A binder for this site has to reconcile two kinds of chemistry. Greasy valine and leucine side chains lie on a surface of helices and loops, closely mixed with arginines and acidic residues. Covering the nonpolar part means approaching charges of both signs, and a side chain that suits one neighbor may repel the next.

The target is a putative DUF2513 protein from Rhodobacterales, possibly a single domain of it: MAEMAMWGIDMRRDDELIRKYMFEMEDAPEWVVWFMPDEGDEEGEAKYYHLRLLADEGFLQETGPNGCNFRITNAGHDFIGMMRDEGLWKQMKIRASTVVPRYGLRLLFEVGNAIVRNRLAELGVPLD

The starting binder is a nanobody, numbered here sequentially along its chain: EVQLVESGGGLVQAGGSLRLSCVASGITIRLNIMAWYRQPPGNERDWVATIVDRYTYYADSVKGRFTVSRDNAKNTLYLQMNSLEPEDTATYYCWDDKHQIWGQGTLVTVSS

Computed backbone of the complex, before any changes:
Amino acid sequence: MAEMAMWGIDMRRDDELIRKYMFEMEDAPEWVVWFMPDEGDEEGEAKYYHLRLLADEGFLQETGPNGCNFRITNAGHDFIGMMRDEGLWKQMKIRASTVVPRYGLRLLFEVGNAIVRNRLAELGVPLD
Amino acid sequence: EVQLVESGGGLVQAGGSLRLSCVASGITIRLNIMAWYRQPPGNERDWVATIVDRYTYYADSVKGRFTVSRDNAKNTLYLQMNSLEPEDTATYYCWDDKHQIWGQGTLVTVSS
Repeated sequence: MAEMAMWGIDMRRDDELIRKYMFEMEDAPEWVVWFMPDEGDEEGEAKYYHLRLLADEGFLQETGPNGCNFRITNAGHDFIGMMRDEGLWKQMKIRASTVVPRYGLRLLFEVGNAIVRNRLAELGVPLD
Repeated sequence: EVQLVESGGGLVQAGGSLRLSCVASGITIRLNIMAWYRQPPGNERDWVATIVDRYTYYADSVKGRFTVSRDNAKNTLYLQMNSLEPEDTATYYCWDDKHQIWGQGTLVTVSS
């Protein structure tokens, strides 16, 4: 049973932790990464919380008979590509917060897509 | 040369409907993040709705009553407003995030 419990600490989504954990996922030697935090490991519980949020939006896939096996989806790889571009990542956060005050992960990703599409259109790349 | 022009505002009774239009000229809005904001009399500007590609987002106060959409052939952003309430009275502004520009606004007055 994978229960998201933080003893005495508020669990909140943190965009920089999302970025950090996706980089850790991509940099891992394994194609599927098993992760379950030890009891009382506050940092590990925060990581598991964020991995589950990424899975909820389809950037990771959680599998296995008891869960806790994570792999990066196609959309997750696209998202990581945006995150590794420091300028784009900063633009995504600024634009998302401007146009939807309490944005979620889906909006953040779609804002990134919009910026990339506009860049490609300016270079004359067909966008069919 | 680049501008957004809102229209479709007016006086309507509570429970009524209006459709606002925002026609863009000098720019193409197809790939842009676009939004509607409103400024009630004597108050700060409030976010209403945003469209990014095919995804739409709404303020809690208008969710289920308002619909944002885009007609790329007409280079026009729309806001369909249903079940209007007196609290919806405001000047409505169109926003193009790419170019960082506002329209001039269109006044909506909802009487009880």

All the structures and outcomes that follow are computed, so however reasonable an effect on binding looks, it has not been measured.

In the starting model, the binder's Ile33, Trp47, Thr50 and Tyr57 cover a nonpolar patch that includes the target's Val99, Val100, Leu107 and Val111. The binder's Asp53, Asp97 and Lys98 form salt bridges with the target's Arg117, Arg95 and Glu122, respectively. Each mutant is made from the best design so far, the incumbent, and compared with it. Mutations always refer to the binder.

The first mutant, Asp53→Gln in CDR2, ranks worse than the start. Asp53 has mixed surroundings, pairing with the target's Arg117 while sitting close to the like charge of Glu110. Glutamine removes the repulsion, but it also gives up the salt bridge and finds no stable partner in exchange. Two other contacts disappear, the packing of binder Leu31 on Arg117 and of binder Asp97 on Arg95.

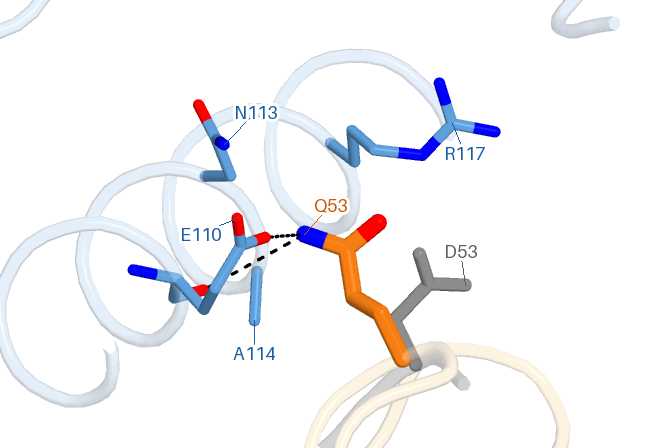
Asp53→Gln near the target's Glu110 and Arg117, with the old side chain in gray, the new one in orange and target residues in blue. Here and below, any dashes link polar atoms that lie close in one sampled model; only those that persist from model to model count as bonds in the text.

Asp97→Tyr, in CDR3, is a far poorer predicted binder. The aspartate lies against the target's Arg95 and Val99 and forms a salt bridge with the arginine. With tyrosine, the nanobody cannot be placed reliably on the target. Losing the charge pair and adding a bulky ring could each be responsible.

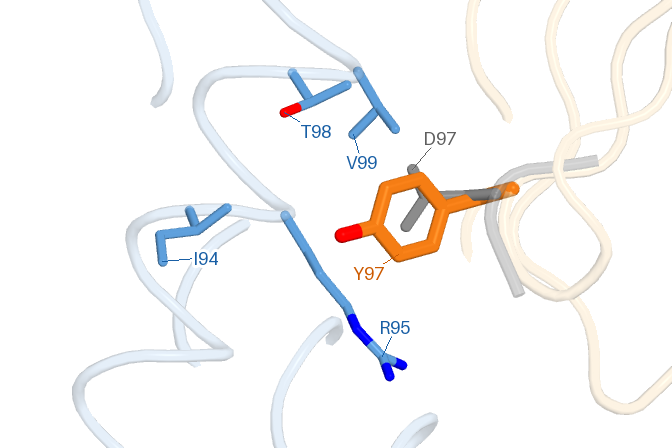
Asp97→Tyr beside the target's Arg95, Thr98 and Val99.

Asp53→Ser is inferior by the score, and its modelled pose is uncertain. Like glutamine, serine cannot form the salt bridge to the target's Arg117, and it may be too short to make a useful replacement contact. Simply removing the charge next to Glu110 is evidently not enough.

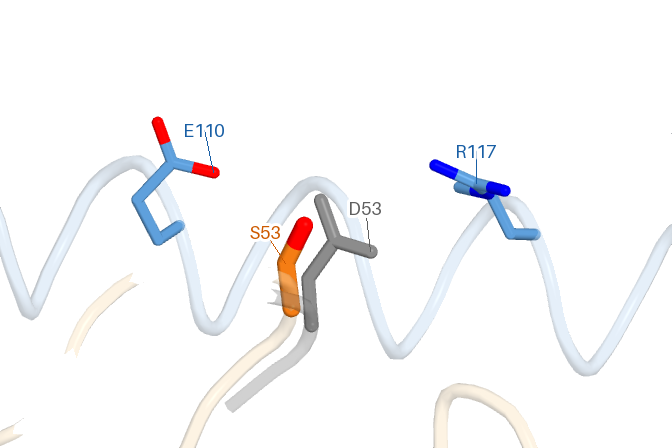
Asp53→Ser with the target's Glu110 and Arg117.

In CDR1, Ile33→Thr ranks worse. Isoleucine touches the target's Val99, Val111 and Ala114, whereas threonine keeps only Val99. The binder's Val52 picks up a contact with Val111, which does not make up the difference. Threonine is branched like isoleucine but smaller and more polar, probably a poor match for these hydrocarbon neighbors.

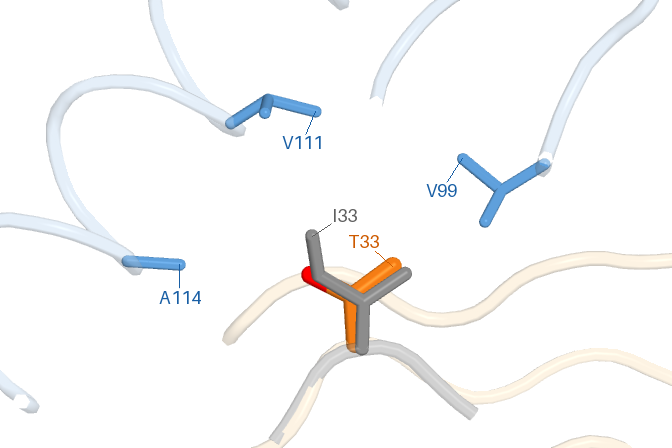
Ile33→Thr among the target's Val99, Val111 and Ala114.

Combining Ile33→Ser with Asp53→Ser also gives a poorer predicted binder. The pair removes both the isoleucine that covers the target's valines and the aspartate that pairs with Arg117, and no dependable pose emerges. Since Asp53→Ser already loses ground alone, the effect of serine at position 33 cannot be separated out.

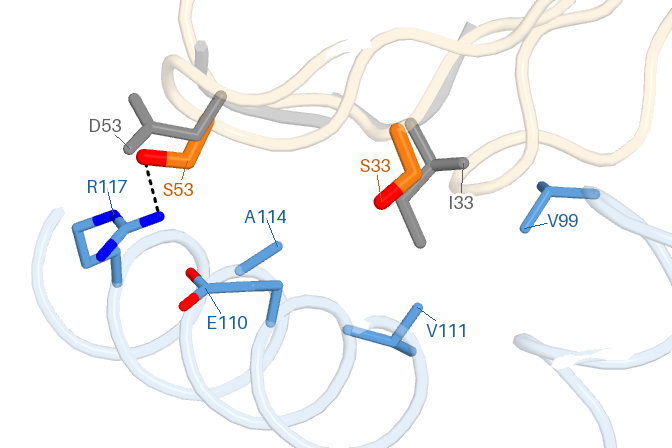
Ile33→Ser and Asp53→Ser with the target's Val99, Glu110, Val111, Ala114 and Arg117.

Gln100→Pro, in CDR3, ranks far worse. The binder's glutamine only grazes the target's Arg95, so direct contacts do little to explain why the modelled complex becomes unreliable. Proline restricts the backbone and lacks an amide hydrogen, and it may distort the loop that carries the binder's Asp97 and Lys98.

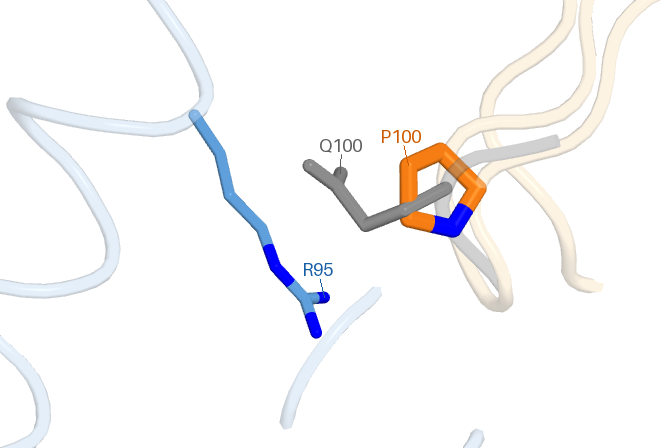
Gln100→Pro in the binder, near the target's Arg95.

Leu31→Tyr together with Asp53→Asn is superior by the score and becomes the incumbent. In CDR1, the tyrosine retains leucine's contact with the target's Arg117, extends to Leu127 and forms a hydrogen bond with Asp128. At position 53, asparagine gives up the salt bridge but hydrogen-bonds to both the side chain and the backbone of the target's Glu110.

Asparagine is about the size of aspartate, yet its amide can donate hydrogen bonds, which turns a repelling neighbor into a partner. Both mutations make sensible new contacts, and this mutant alone cannot divide the credit between them.

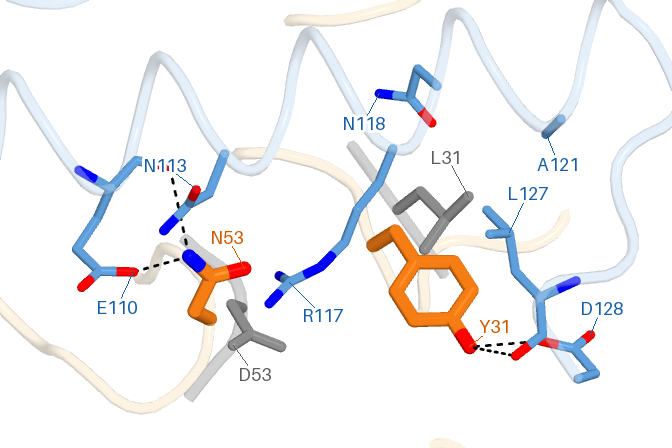
Leu31→Tyr and Asp53→Asn with the target's Glu110, Arg117, Leu127 and Asp128.

Against this new incumbent, Tyr55→Leu in CDR2 is a much poorer predicted binder. The tyrosine rests on the target's Arg106 and Glu110, long side chains whose carbon stems can support a flat ring. With leucine the model yields no trustworthy pose, suggesting that a shorter, branched group cannot cover the same surface.

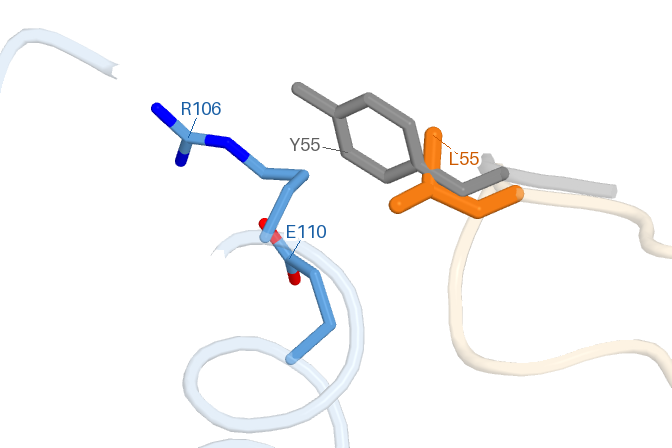
Tyr55→Leu next to the target's Arg106 and Glu110.

Tyr57→Glu, also in CDR2, ranks better and is carried forward. In the incumbent, the ring packs against the target's Val100 and Leu107 and hydrogen-bonds to the Leu107 backbone. Glutamate merely brushes Val100, so its own contacts do not account for the gain.

Other contacts shift, however. The binder's Tyr31 now reaches Ala121, Tyr55 reaches Leu107, and Lys98 gains a hydrogen bond to Asn118. Meanwhile Tyr31 loses its bond to Asp128, and Ile33 leaves Ala114. Removing the ring may let the nanobody settle a little differently.

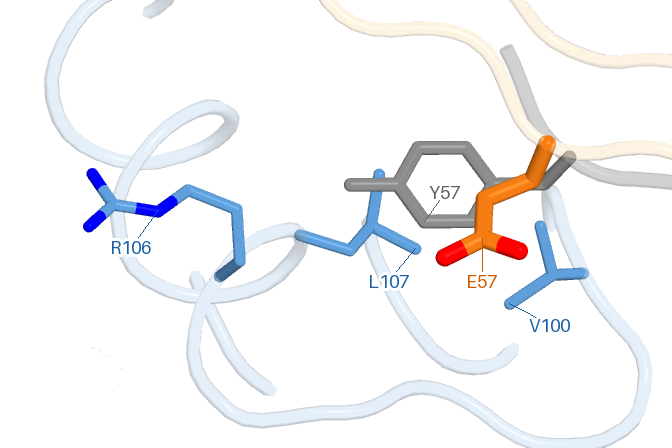
Tyr57→Glu near the target's Val100, Arg106 and Leu107.

Val52→Tyr is far inferior by the score. This CDR2 valine nestles against the target's Leu107, Glu110 and Val111, and the mutant has no convincing pose. The likely problem is room, since a large ring would have to fit where a small side chain already meets the helix.

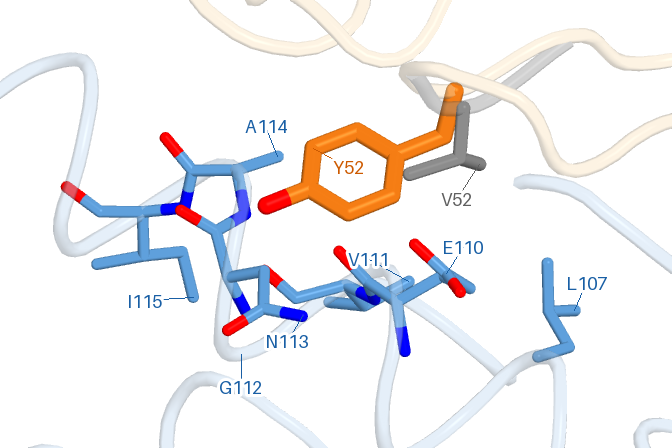
Val52→Tyr laid onto the incumbent's pose, with the target's Leu107, Glu110, Val111 and Ala114.

Asn53→Arg ranks worse. Arginine might in principle pair with the target's Glu110, but in the model it lies against Arg117, bringing positive charges together. Asparagine's hydrogen bonds to Glu110 are gone, as are the contact of binder Val52 with Leu107 and the bond from binder Lys98 to Asn118. Reversing the original charge seems only to move the repulsion to the other neighbor.

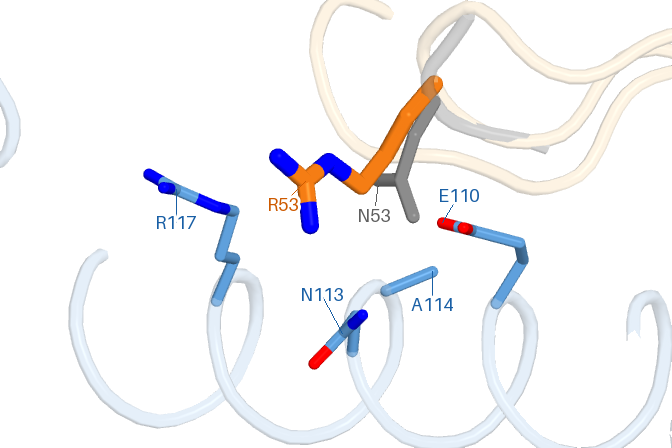
Asn53→Arg with the target's Glu110, Asn113, Ala114 and Arg117.

The double mutant Ile33→Trp and Thr50→Glu is a far poorer predicted binder. In the incumbent, Ile33 touches the target's Val99 and Val111, while Thr50, in CDR2, touches Val99 and Val100 and hydrogen-bonds to the Val99 backbone. The mutant cannot be positioned with confidence. Tryptophan may crowd the patch and glutamate may bury an unpaired charge, but either or both could be at fault.

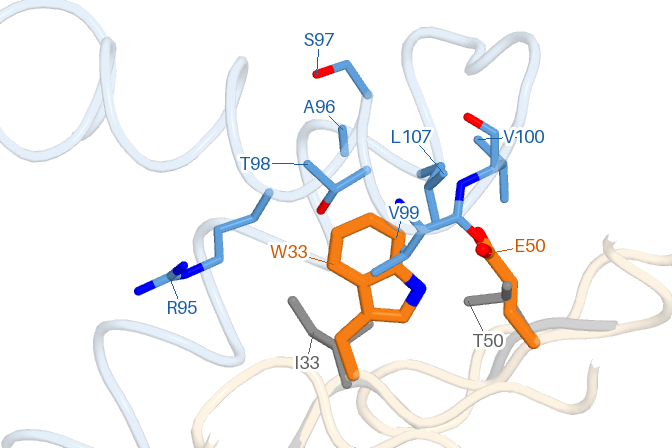
Ile33→Trp and Thr50→Glu laid onto the incumbent's pose, with the target's Thr98, Val99, Val100 and Leu107.

Val52→Ile, which adds just one carbon, ranks worse. Isoleucine touches the same target residues, Leu107, Glu110 and Val111, and the binder even gains contacts from Ile33 to Ala114 and from Glu57 to Leu107. But its Asn53 loses the hydrogen bonds to Glu110, and its Thr50 no longer meets Val100. As with tyrosine, extra bulk looks unwelcome, here perhaps nudging the neighboring asparagine out of position.

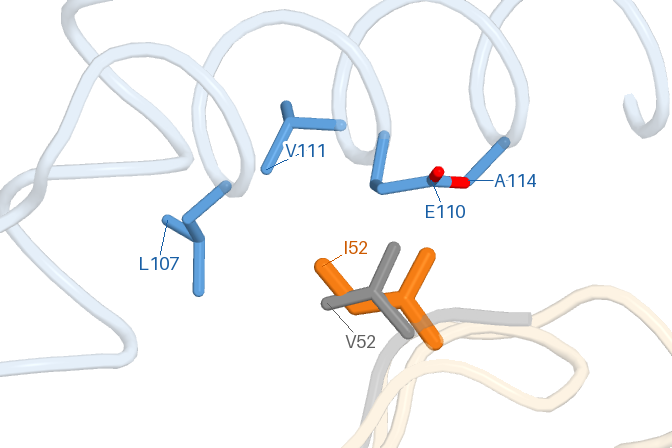
Val52→Ile against the target's Leu107, Glu110 and Val111.

Thr50→Val is superior by the score and takes over as incumbent. Valine has nearly the shape of threonine, with a methyl in place of the hydroxyl. It keeps the packing on the target's Val99 and Val100 and drops the hydrogen bond to the Val99 backbone. In the binder's framework, Trp47 also loses its bond to that backbone while Tyr37 gains one, and Val52 loses touch with Leu107. A fully nonpolar side chain plausibly suits these valines better, provided the target's backbone still has a partner.

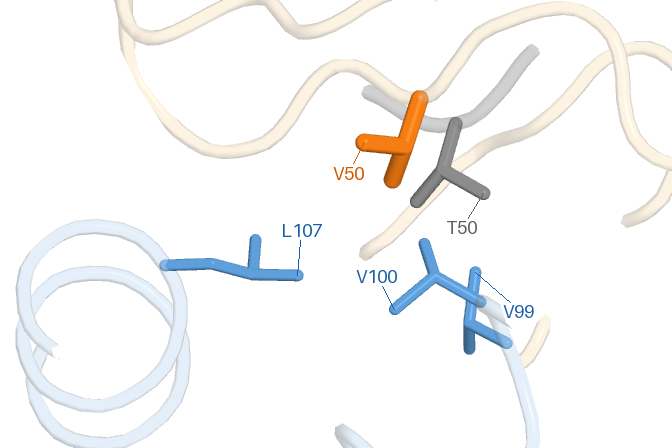
Thr50→Val beside the target's Val99, Val100 and Leu107.

Tyr31→Leu, which restores the starting residue, ranks about level with the incumbent, so tyrosine stays. Both side chains touch the target's Arg117 and Leu127, and in both cases the binder's backbone hydrogen-bonds to Asn118. Leucine trades packing on Ala121 for packing on Asn118, and the binder's Arg30 comes near the like-charged Arg117. The ring appears dispensable here. That hints that Asn53 mattered more in the earlier double mutant, though the design has changed since then.

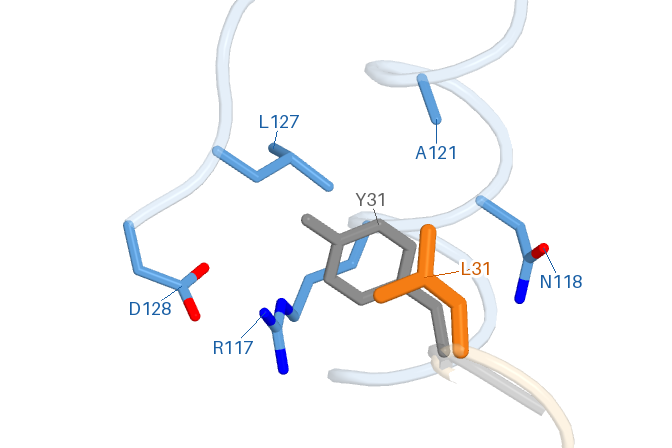
Tyr31→Leu with the target's Arg117, Asn118, Ala121 and Leu127.

Tyr31→Lys is a poorer predicted binder. Lysine forms a salt bridge with the target's Asp128, but it brings a positive charge against Arg117 and gives up the contacts with Ala121, Leu127 and Asn118. The binder's Ile33 regains Ala114, while its Asn53 loses the bonds to Glu110 and its Asp97 stops packing on Arg95. The new salt bridge apparently cannot pay for the repulsion and the lost contacts.

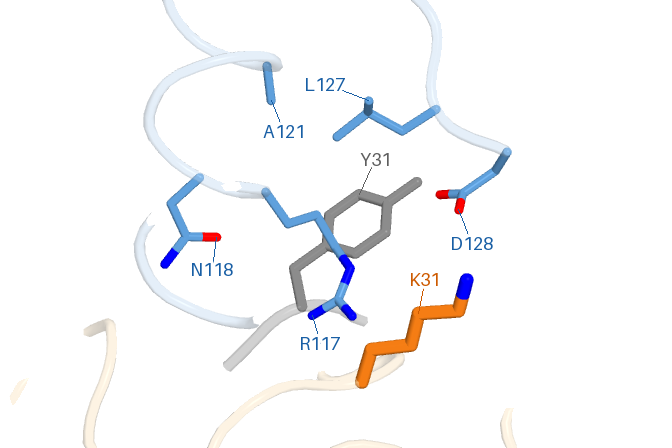
Tyr31→Lys with the target's Arg117, Leu127 and Asp128.

Tyr55→Phe leaves the ranking essentially unchanged, and the incumbent is retained. Phenylalanine covers the target's Arg106, Leu107 and Glu110 just as tyrosine does. Set beside the leucine result, this suggests that the aromatic ring does the work and the hydroxyl adds little.

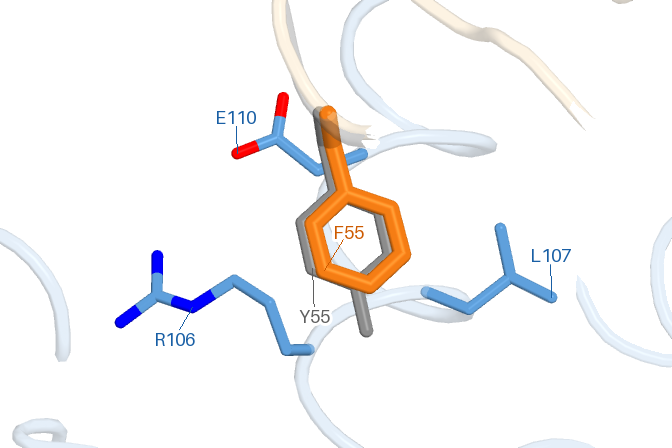
Tyr55→Phe against the target's Arg106, Leu107 and Glu110.

The best design overall carries Leu31→Tyr, Thr50→Val, Asp53→Asn and Tyr57→Glu. It ranks far better than the start, and its interface is predicted with confidence.

Its sequence is: EVQLVESGGGLVQAGGSLRLSCVASGITIRYNIMAWYRQPPGNERDWVAVIVNRYTEYADSVKGRFTVSRDNAKNTLYLQMNSLEPEDTATYYCWDDKHQIWGQGTLVTVSS

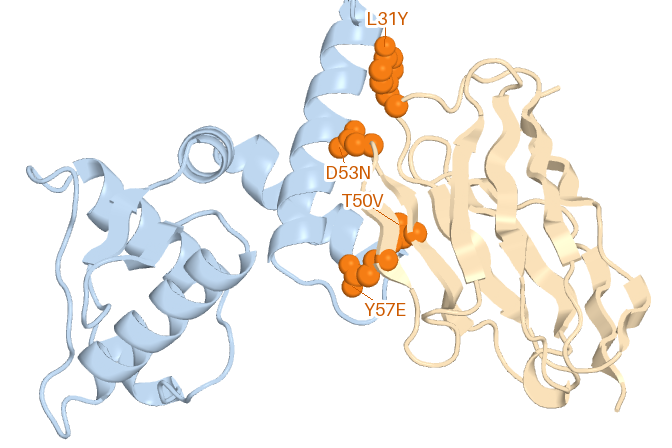
The final complex, with the target in pale blue, the binder in pale orange and the side chains that differ from the start as orange spheres.

On the target's nonpolar patch, the predictions favor modest hydrocarbon side chains: isoleucine at binder position 33 and valine at 50 and 52. The framework completes the cover, with Trp47 on the target's Val100 and Pro101 and Tyr37 bonded to the Val99 backbone. Position 55 does best with an aromatic ring across Arg106, Leu107 and Glu110, and position 31 accepts tyrosine or leucine against Arg117 and Leu127. Position 57 fares better with glutamate than tyrosine, despite making little contact.

Among the charges, the predictions favor asparagine at binder position 53, where it can hydrogen-bond to the target's Glu110, and keeping Asp97 paired with Arg95. The binder's Lys98 holds its salt bridge to Glu122, although no mutant tests it. They count against positive side chains at 31 or 53 near the target's Arg117, anything larger than valine at 52, a small polar residue at 33, and proline at binder position 100.